# An antibody interface with a glutamine amidotransferase domain

The target was a glutamine amidotransferase type-2 domain-containing protein from Pseudomonadota: MCGIIGIVSSDQVNHQIYDGLTVLQHRGQHSAGIATCQDQRLFQKKSIGLVRDIFSSEDMQSLIGNIGIGHVRYPTAGSSGLSEAQPFM

The starting antibody Fv, with heavy (HC) and light (LC) chains each numbered sequentially, was: VH: EVKLEESGGGLVQPGGSMKLSCAASGFTLSDYVMNWVRQSPEKGLEWVAEIQSFLPIVAIYYAESVKERFTILRDDSKSSVYLQMNSLRAEDTGIYYCSRGIEIGGGYLYIAMGVWGAGTTVTVSS VL: DIQMTQSPTSLSASVGETVTITCRTSENVRNYLTWYQQKQGKSPQVLVYNANKLADGVPSRFSGSGSGTQYSLKINSLQPEDFGTYYCQHDYSAQQTFGGGTKLEIK

Here is the predicted structure of the unmutated complex.
Amino acid sequence: MCGIIGIVSSDQVNHQIYDGLTVLQHRGQHSAGIATCQDQRLFQKKSIGLVRDIFSSEDMQSLIGNIGIGHVRYPTAGSSGLSEAQPFM
Amino acid sequence: EVKLEESGGGLVQPGGSMKLSCAASGFTLSDYVMNWVRQSPEKGLEWVAEIQSFLPIVAIYYAESVKERFTILRDDSKSSVYLQMNSLRAEDTGIYYCSRGIEIGGGYLYIAMGVWGAGTTVTVSS
Amino acid sequence: DIQMTQSPTSLSASVGETVTITCRTSENVRNYLTWYQQKQGKSPQVLVYNANKLADGVPSRFSGSGSGTQYSLKINSLQPEDFGTYYCQHDYSAQQTFGGGTKLEIK
């Protein structure tokens, strides 16, 4: 089972993706990732662990862009994406 | 132990082709940003190509000097990155390094080239 | 492409001195700037990332600073093992570039 969030905004999306992933992540999901895009440049971090343990404030400063996606992974695959305008599923 | 080992360099004529290999060990290749960087006395360090994945997204970038002539490839089953080089020119001569993004706090963040191989030499000469 | 200009091109200093190497960028690279050390005959090694973050295992006498279009690497209390060539690099845009290098020689 996989939770996915996608955000398109006029502002930086990094913190909104973080907050959404914190809500989506269930106990037992053991990985998370955030990718953001600015001027066609992809920035990312992904790791084993909980969202609040993976992404420090310094990591968030490096995840720039007004378009981005995030995911959390559970042992079984499966999730749906959000529409482009919505920050939450 | 994390290691990168380049191979496949050598002498080639202008207009020729060559494929470089980078064997990776000690980490899951698809979790990191991978780069090719070359070095010559004339130009110093010069970034060549990058591949990274946030599956299903794969992002690939090329330096303008090599675009449409070079192709970066990744084979996760062989833990290897390749650089296919076509239409080689004298200015492509140099030592070619494979590099991996730095690991921060047990996670992966694209920001720097933290692990480098020893390099393989490419000489383009008549 | 974002131009990266390092100064000085070469530098001689004595053990125990403090030196500063600068990197000017033609555009704001927003701290997406990395410093590398390359010793003769070896591959580059990362020293500082995100302009001011010390990589694991790098001595604390190294430090990075700057923002916008001007960045610096400072080496306090030079040691004999610090000689070599230092490069800055940005990865703010898809066209990543390196500076021309600064050769540090110890007197």

All structures and outcomes here were computed, not measured.

## The light chain and the CDR-H3 loop

The first candidate combined LC D91Y and LC Q96Y. LC Asp91 had made a backbone hydrogen bond to target Arg41, which LC Gln96 only grazed (target residues carry no chain prefix). With these swaps introduced, predicted affinity fell. LC Tyr96 hydrogen-bonded to Arg41 and lay against it, but LC Tyr91 made no lasting contact. The pose shifted and HC Leu109 lost most of its packing, which probably outweighed the gain.

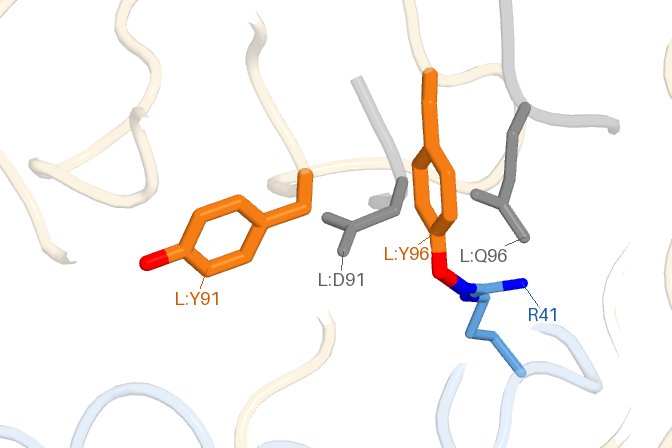
LC Q96Y and D91Y are shown beside Arg41, with old side chains gray, new ones orange and target residues blue. In every panel, a dashed line is a polar contact in that particular model; the text goes by what most predictions agree on, which may be fewer bonds.

Next came HC G107Y with LC Y32W. HC Gly107 had brushed Lys45, Lys46 and Ser47; LC Tyr32 had rested on Phe43, Ser62 and Ile64 and hydrogen-bonded to the Ser62 backbone. Applied to the parent, meaning the best design so far, the pair was predicted to disfavor binding. HC Tyr107 met Ser47, while LC Trp32 lost Ile64 and the hydrogen bond, perhaps because its larger ring fitted poorly.

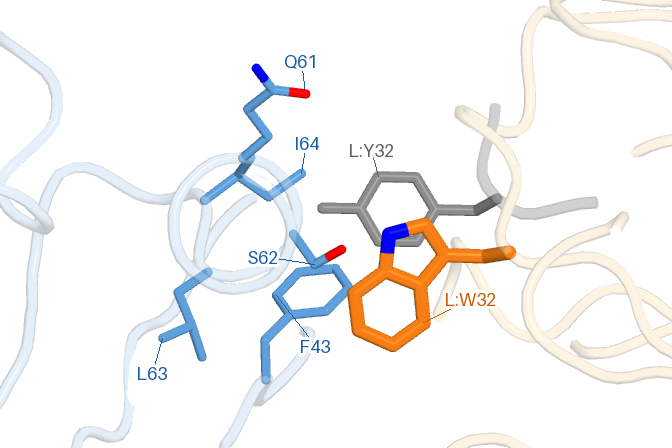
LC Y32W is shown with Phe43, Ser62 and Ile64.

HC G107F and LC Y32G replaced the same two residues. They left the modelled hold looser than the parent's. HC Phe107 reached Ser47, but LC Gly32 had no side chain to cover Phe43 and Ile64, and HC Leu109 again lost most of its packing. Uncovering that hydrophobic patch was a likely cost.

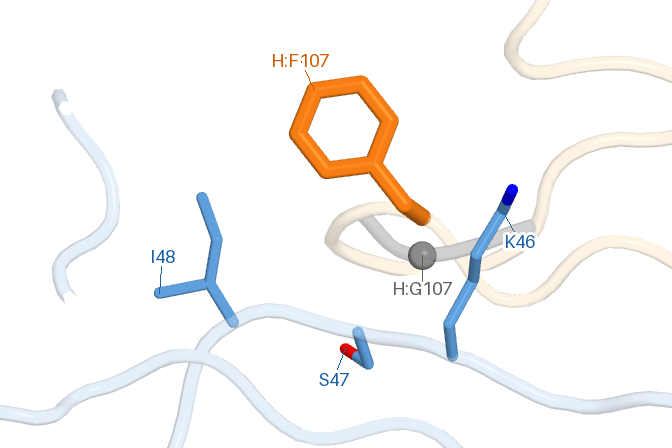
HC G107F is shown near Lys46, Ser47 and Ile48, with the parent overlaid on the new pose.

## The heavy-chain loops along the target's strands

The fourth candidate carried HC D31N, Q52R and L109F. HC Asp31 had grazed Lys46, HC Gln52 had hydrogen-bonded to Gln44 and the Leu42 backbone, and HC Leu109 had touched Lys45, Asp59, Ser62 and Leu63. Against the parent, this was predicted to be a far poorer binder. No reliable pose emerged, so contacts could not explain it, though arginine may have been too long for the glutamine's bonding geometry.

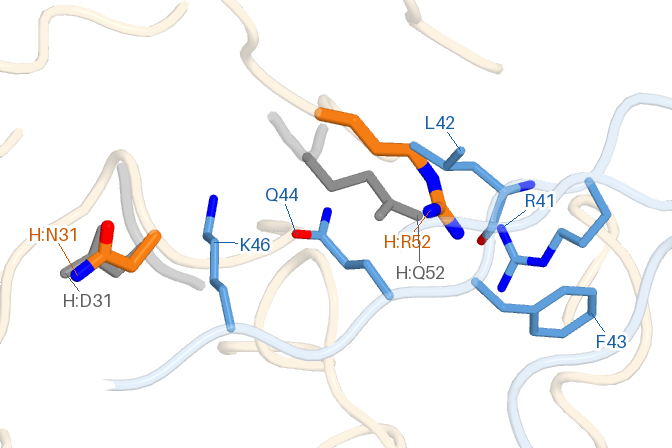
HC Q52R and D31N are overlaid on the parent's pose near Leu42, Gln44 and Lys46.

HC L109F was then combined with HC Y108Q and LC K53R. HC Tyr108 had leaned on Lys46, and LC Lys53 had formed a salt bridge with Glu58. Computed affinity was similar to that of the parent, which was retained. LC Arg53 paired with Asp59 instead, both new HC side chains only skimmed the target, and HC Gly106 lost its bond to Ser47. The changes apparently balanced out.

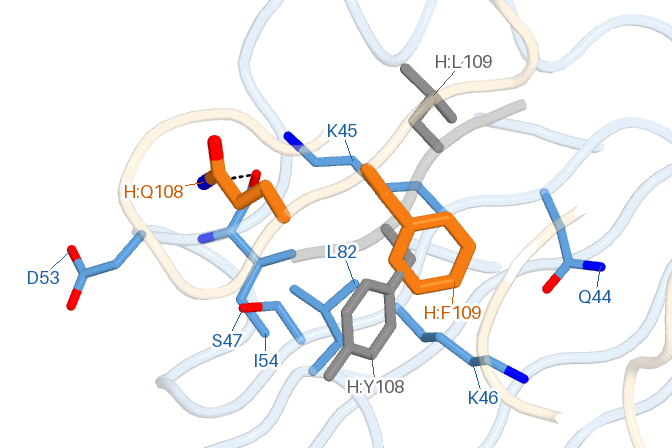
HC L109F and Y108Q are shown near Gln44, Lys45 and Lys46, with the parent overlaid on the new pose.

HC Q52Y and LC Y32T replaced the glutamine bonded to Leu42 and Gln44 and the ring covering Phe43 and Ile64. The predicted grip was far looser than before. The candidate had no dependable pose; crowding at the first site or lost packing at the second could have been responsible.

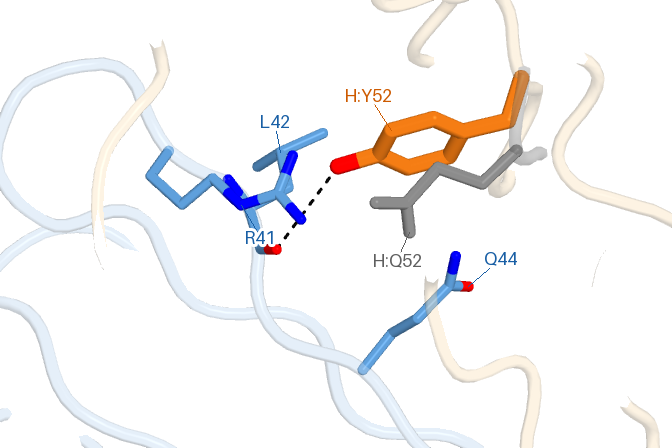
HC Q52Y is shown with Arg41, Leu42 and Gln44.

The seventh candidate paired HC F54L with HC L109F. HC Phe54 had nestled against Gly33, Ile34, Ala35, Gln44, Lys46, Ile69 and His71. With these swaps, expected affinity fell sharply, and the binder could not be placed reliably. Because HC L109F had been tolerated in the fifth candidate, suspicion fell on the missing ring at HC 54, although that swap was not isolated.

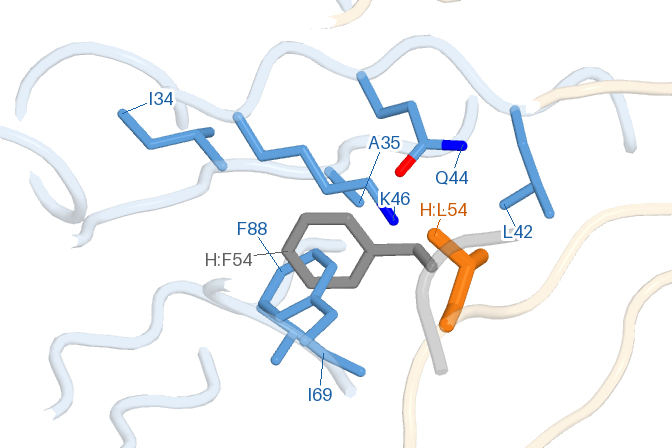
HC F54L is shown with Ile34, Ala35, Gln44 and Ile69.

HC F54S changed the same ring, alongside LC D91N at the backbone contact with Arg41. Applied to the parent, these disfavored predicted binding. LC Asn91 kept its bond, whereas HC Ser54 lost steady contact and HC Ser53 gave up its backbone bonds to Gln44 and Lys46. New polar contacts, including a salt bridge from HC Asp31 to Lys46, seemingly could not replace the aromatic packing.

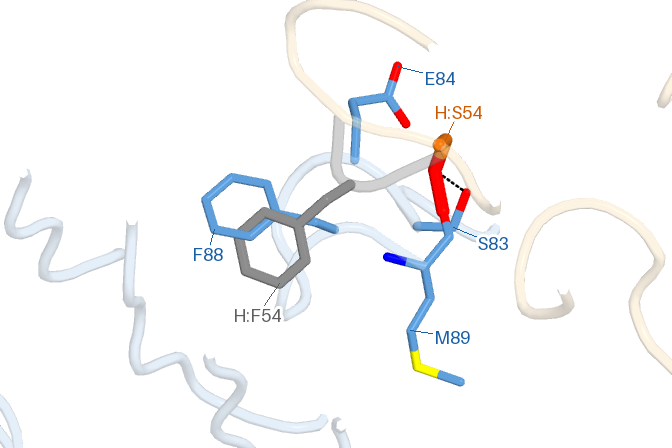
HC F54S is shown near Ser83, Glu84, Phe88 and Met89, with the parent overlaid on the new pose.

The ninth candidate brought together HC P56I, HC Y110N and LC K53R. Neither HC Pro56 nor HC Tyr110 had touched the target steadily, while LC Lys53 had paired with Glu58. The swaps left the modelled hold tighter, and this became the parent.

HC Asn110 hydrogen-bonded to the backbone of Leu42 and Gln44 and packed against Phe43 and Gln44. A short amide that both donates and accepts hydrogen bonds suits an exposed strand, making it a plausible contributor. Other things changed too: LC Arg53 bridged to Asp59, HC Leu55 reached His71, and HC Leu109 left Asp59 and Leu63. HC Ile56 made no lasting contact.

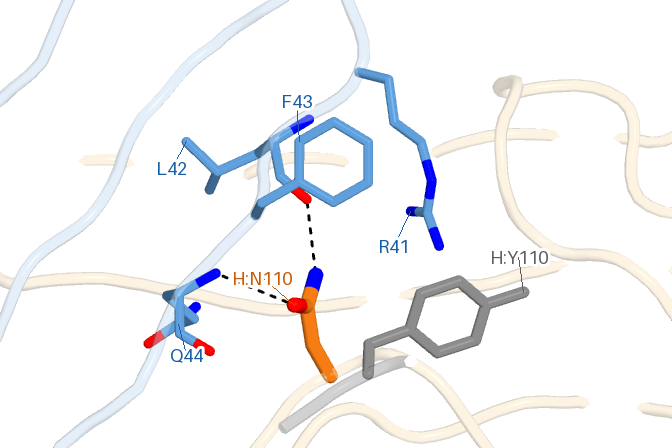
HC Y110N is shown with Leu42, Phe43 and Gln44.

HC Y108Q and L109F were then applied to this parent, in which HC Tyr108 touched Gln44 and Lys46 and HC Leu109 packed only against Lys45. The candidate was predicted to be a better binder and was carried forward. HC Gln108 kept a backbone bond with Lys46, and HC Phe109 spread across Gln44, Lys45, Asp59 and Ser62. The fifth candidate had differed only in lacking HC P56I and Y110N, so HC Asn110 may have positioned the loop for the ring to settle.

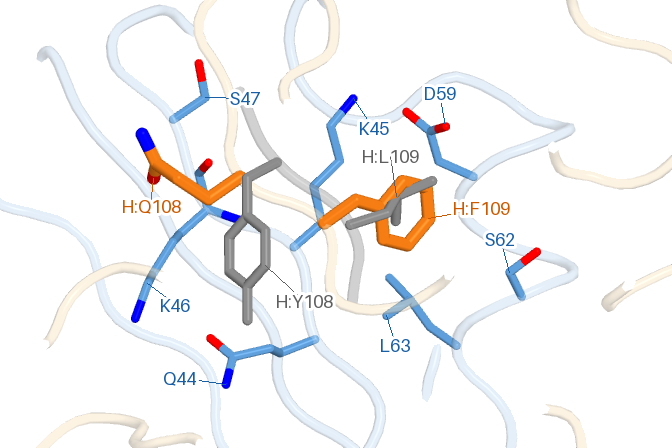
HC L109F and Y108Q are shown with Gln44, Lys45, Lys46, Asp59 and Ser62.

HC G107T and F109R replaced a glycine grazing Lys46 and Ser47 and that newly seated ring. Computed affinity was far lower than the parent's. HC Thr107 bonded to Ser47 and HC Arg109 paired with Asp59, but the arginine also sat near positively charged Lys45. HC Gln52 and HC Asn110 lost bonds to the target backbone, suggesting that repulsion or loop distortion outweighed the new contacts.

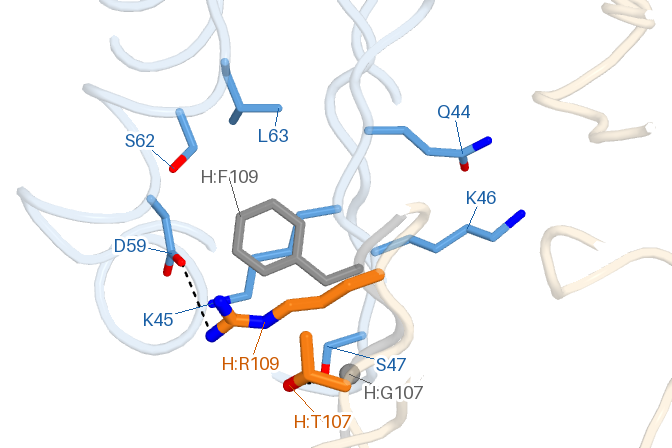
HC F109R and G107T are shown with Lys45, Ser47 and Asp59.

HC F54W and F109K changed the rings lying against Ala35 and Ile69 and against Lys45 and Asp59, respectively. The expected grip was much looser than before. With no trustworthy pose, the cause stayed uncertain: tryptophan may have been too bulky, or lysine repelled by Lys45.

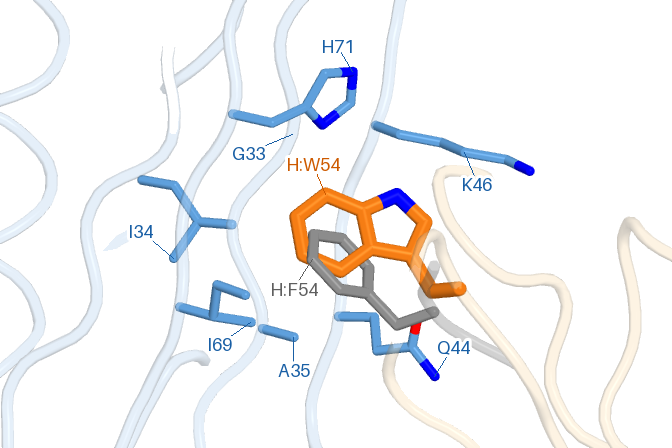
HC F54W is shown with Gly33, Ile34, Ala35, Ile69 and His71.

## The surface around Phe43 and Ser62

The next candidate joined HC I57V to LC Y32F. HC Ile57 had only brushed Ile69, while LC Tyr32 still covered Phe43, Ser62 and Ile64 and bonded to the Ser62 backbone. With these swaps introduced, predicted affinity rose, giving a new parent. LC Phe32 kept the packing without the hydrogen bond, and HC Val57 had no stable contact. The hydroxyl appeared dispensable, but the contacts did not explain the gain.

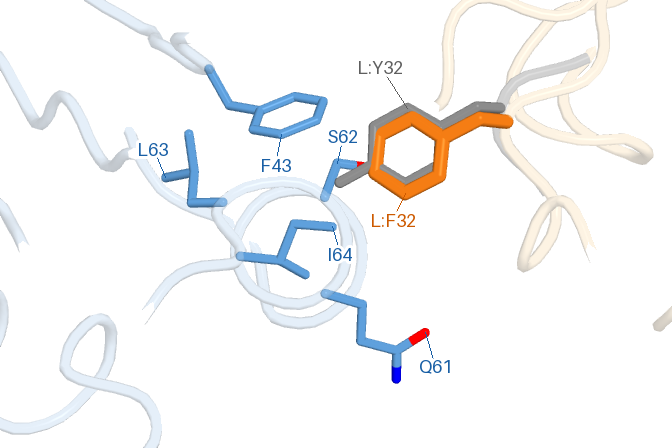
LC Y32F is shown with Phe43, Ser62 and Ile64.

HC S53G and N110R followed. The HC Ser53 backbone had bonded to Gln44 and Lys46, and HC Asn110 to Leu42 and Gln44. Applied to the parent, the pair strongly disfavored modelled binding. HC Gly53 preserved its bonds, but HC Arg110 scarcely met the target, and HC Phe109 lost Gln44 and Ser62. Losing the asparagine's bonds was the likelier cause, though glycine's flexibility could have contributed.

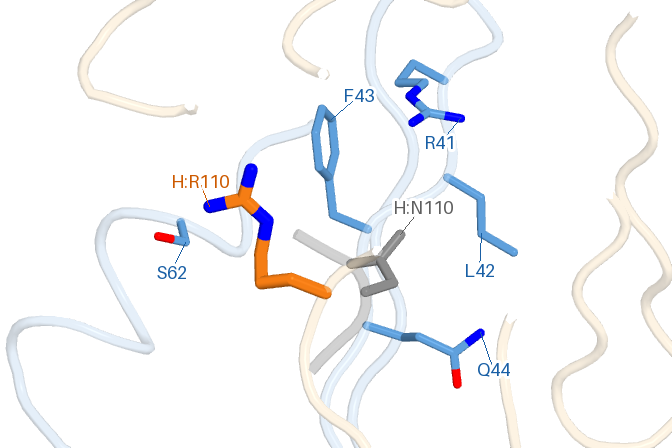
HC N110R is shown with Leu42, Phe43, Gln44 and Ser62.

HC F109Y and LC F32K altered the ring spanning Gln44, Lys45, Asp59 and Ser62 and the ring over Phe43, Ser62 and Ile64. They left the predicted hold looser than the parent's. HC Tyr109 hydrogen-bonded to Asp59 but left Gln44 and Ser62. LC Lys32 kept the same neighbors and bonded to the Ser62 backbone, and LC Asp91 gained a salt bridge with Arg41. These bonds perhaps failed to repay the cost of stripping water from polar groups.

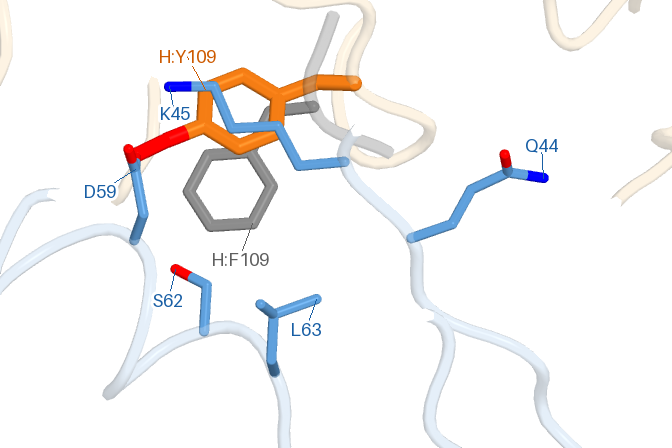
HC F109Y is shown with Gln44, Lys45, Asp59 and Ser62.

## The whole interface

The best design carried HC P56I, I57V, Y108Q, L109F and Y110N with LC Y32F and K53R. It had a confidently modelled interface and was predicted to bind far better than the start.

Its sequence was: VH: EVKLEESGGGLVQPGGSMKLSCAASGFTLSDYVMNWVRQSPEKGLEWVAEIQSFLIVVAIYYAESVKERFTILRDDSKSSVYLQMNSLRAEDTGIYYCSRGIEIGGGQFNIAMGVWGAGTTVTVSS VL: DIQMTQSPTSLSASVGETVTITCRTSENVRNFLTWYQQKQGKSPQVLVYNANRLADGVPSRFSGSGSGTQYSLKINSLQPEDFGTYYCQHDYSAQQTFGGGTKLEIK

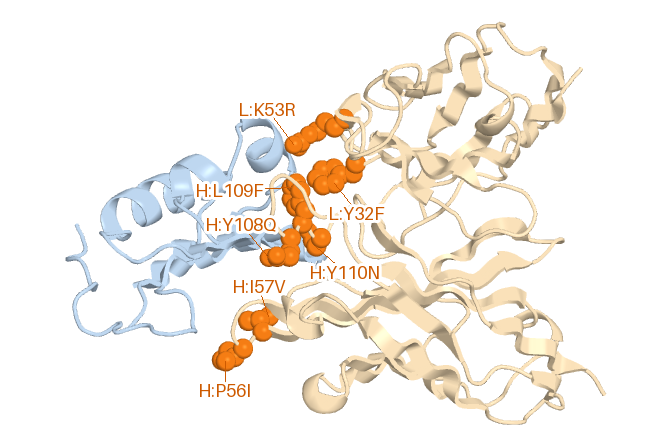
The final complex is shown with the target pale blue, the binder pale orange and the changed side chains as orange spheres.

The predictions favored a binder that followed the target's Arg41 to Ser47 strand with hydrogen bonds, using amides at HC 52 and 110 and backbone groups at HC 53, 106 and 108. HC Glu50, paired with Arg41, and HC Tyr61 supported this network but were never varied. Around it, they favored phenylalanine at HC 54 against Ala35 and Ile69, at LC 32 over Phe43 and Ile64, and at HC 109 between Lys45 and Asp59, the last in designs that also had HC Asn110.

Because swaps always came in groups, the cautions remained inferences. The predictions argued against replacing HC Phe54 or HC Gly107, enlarging HC Gln52, putting arginine at HC 110, placing positive charge at HC 109 or LC 32, making LC 32 very small or very bulky, and installing tyrosines at LC 91 and 96. New polar contacts generally did not make up for disturbed strand bonds or lost aromatic packing.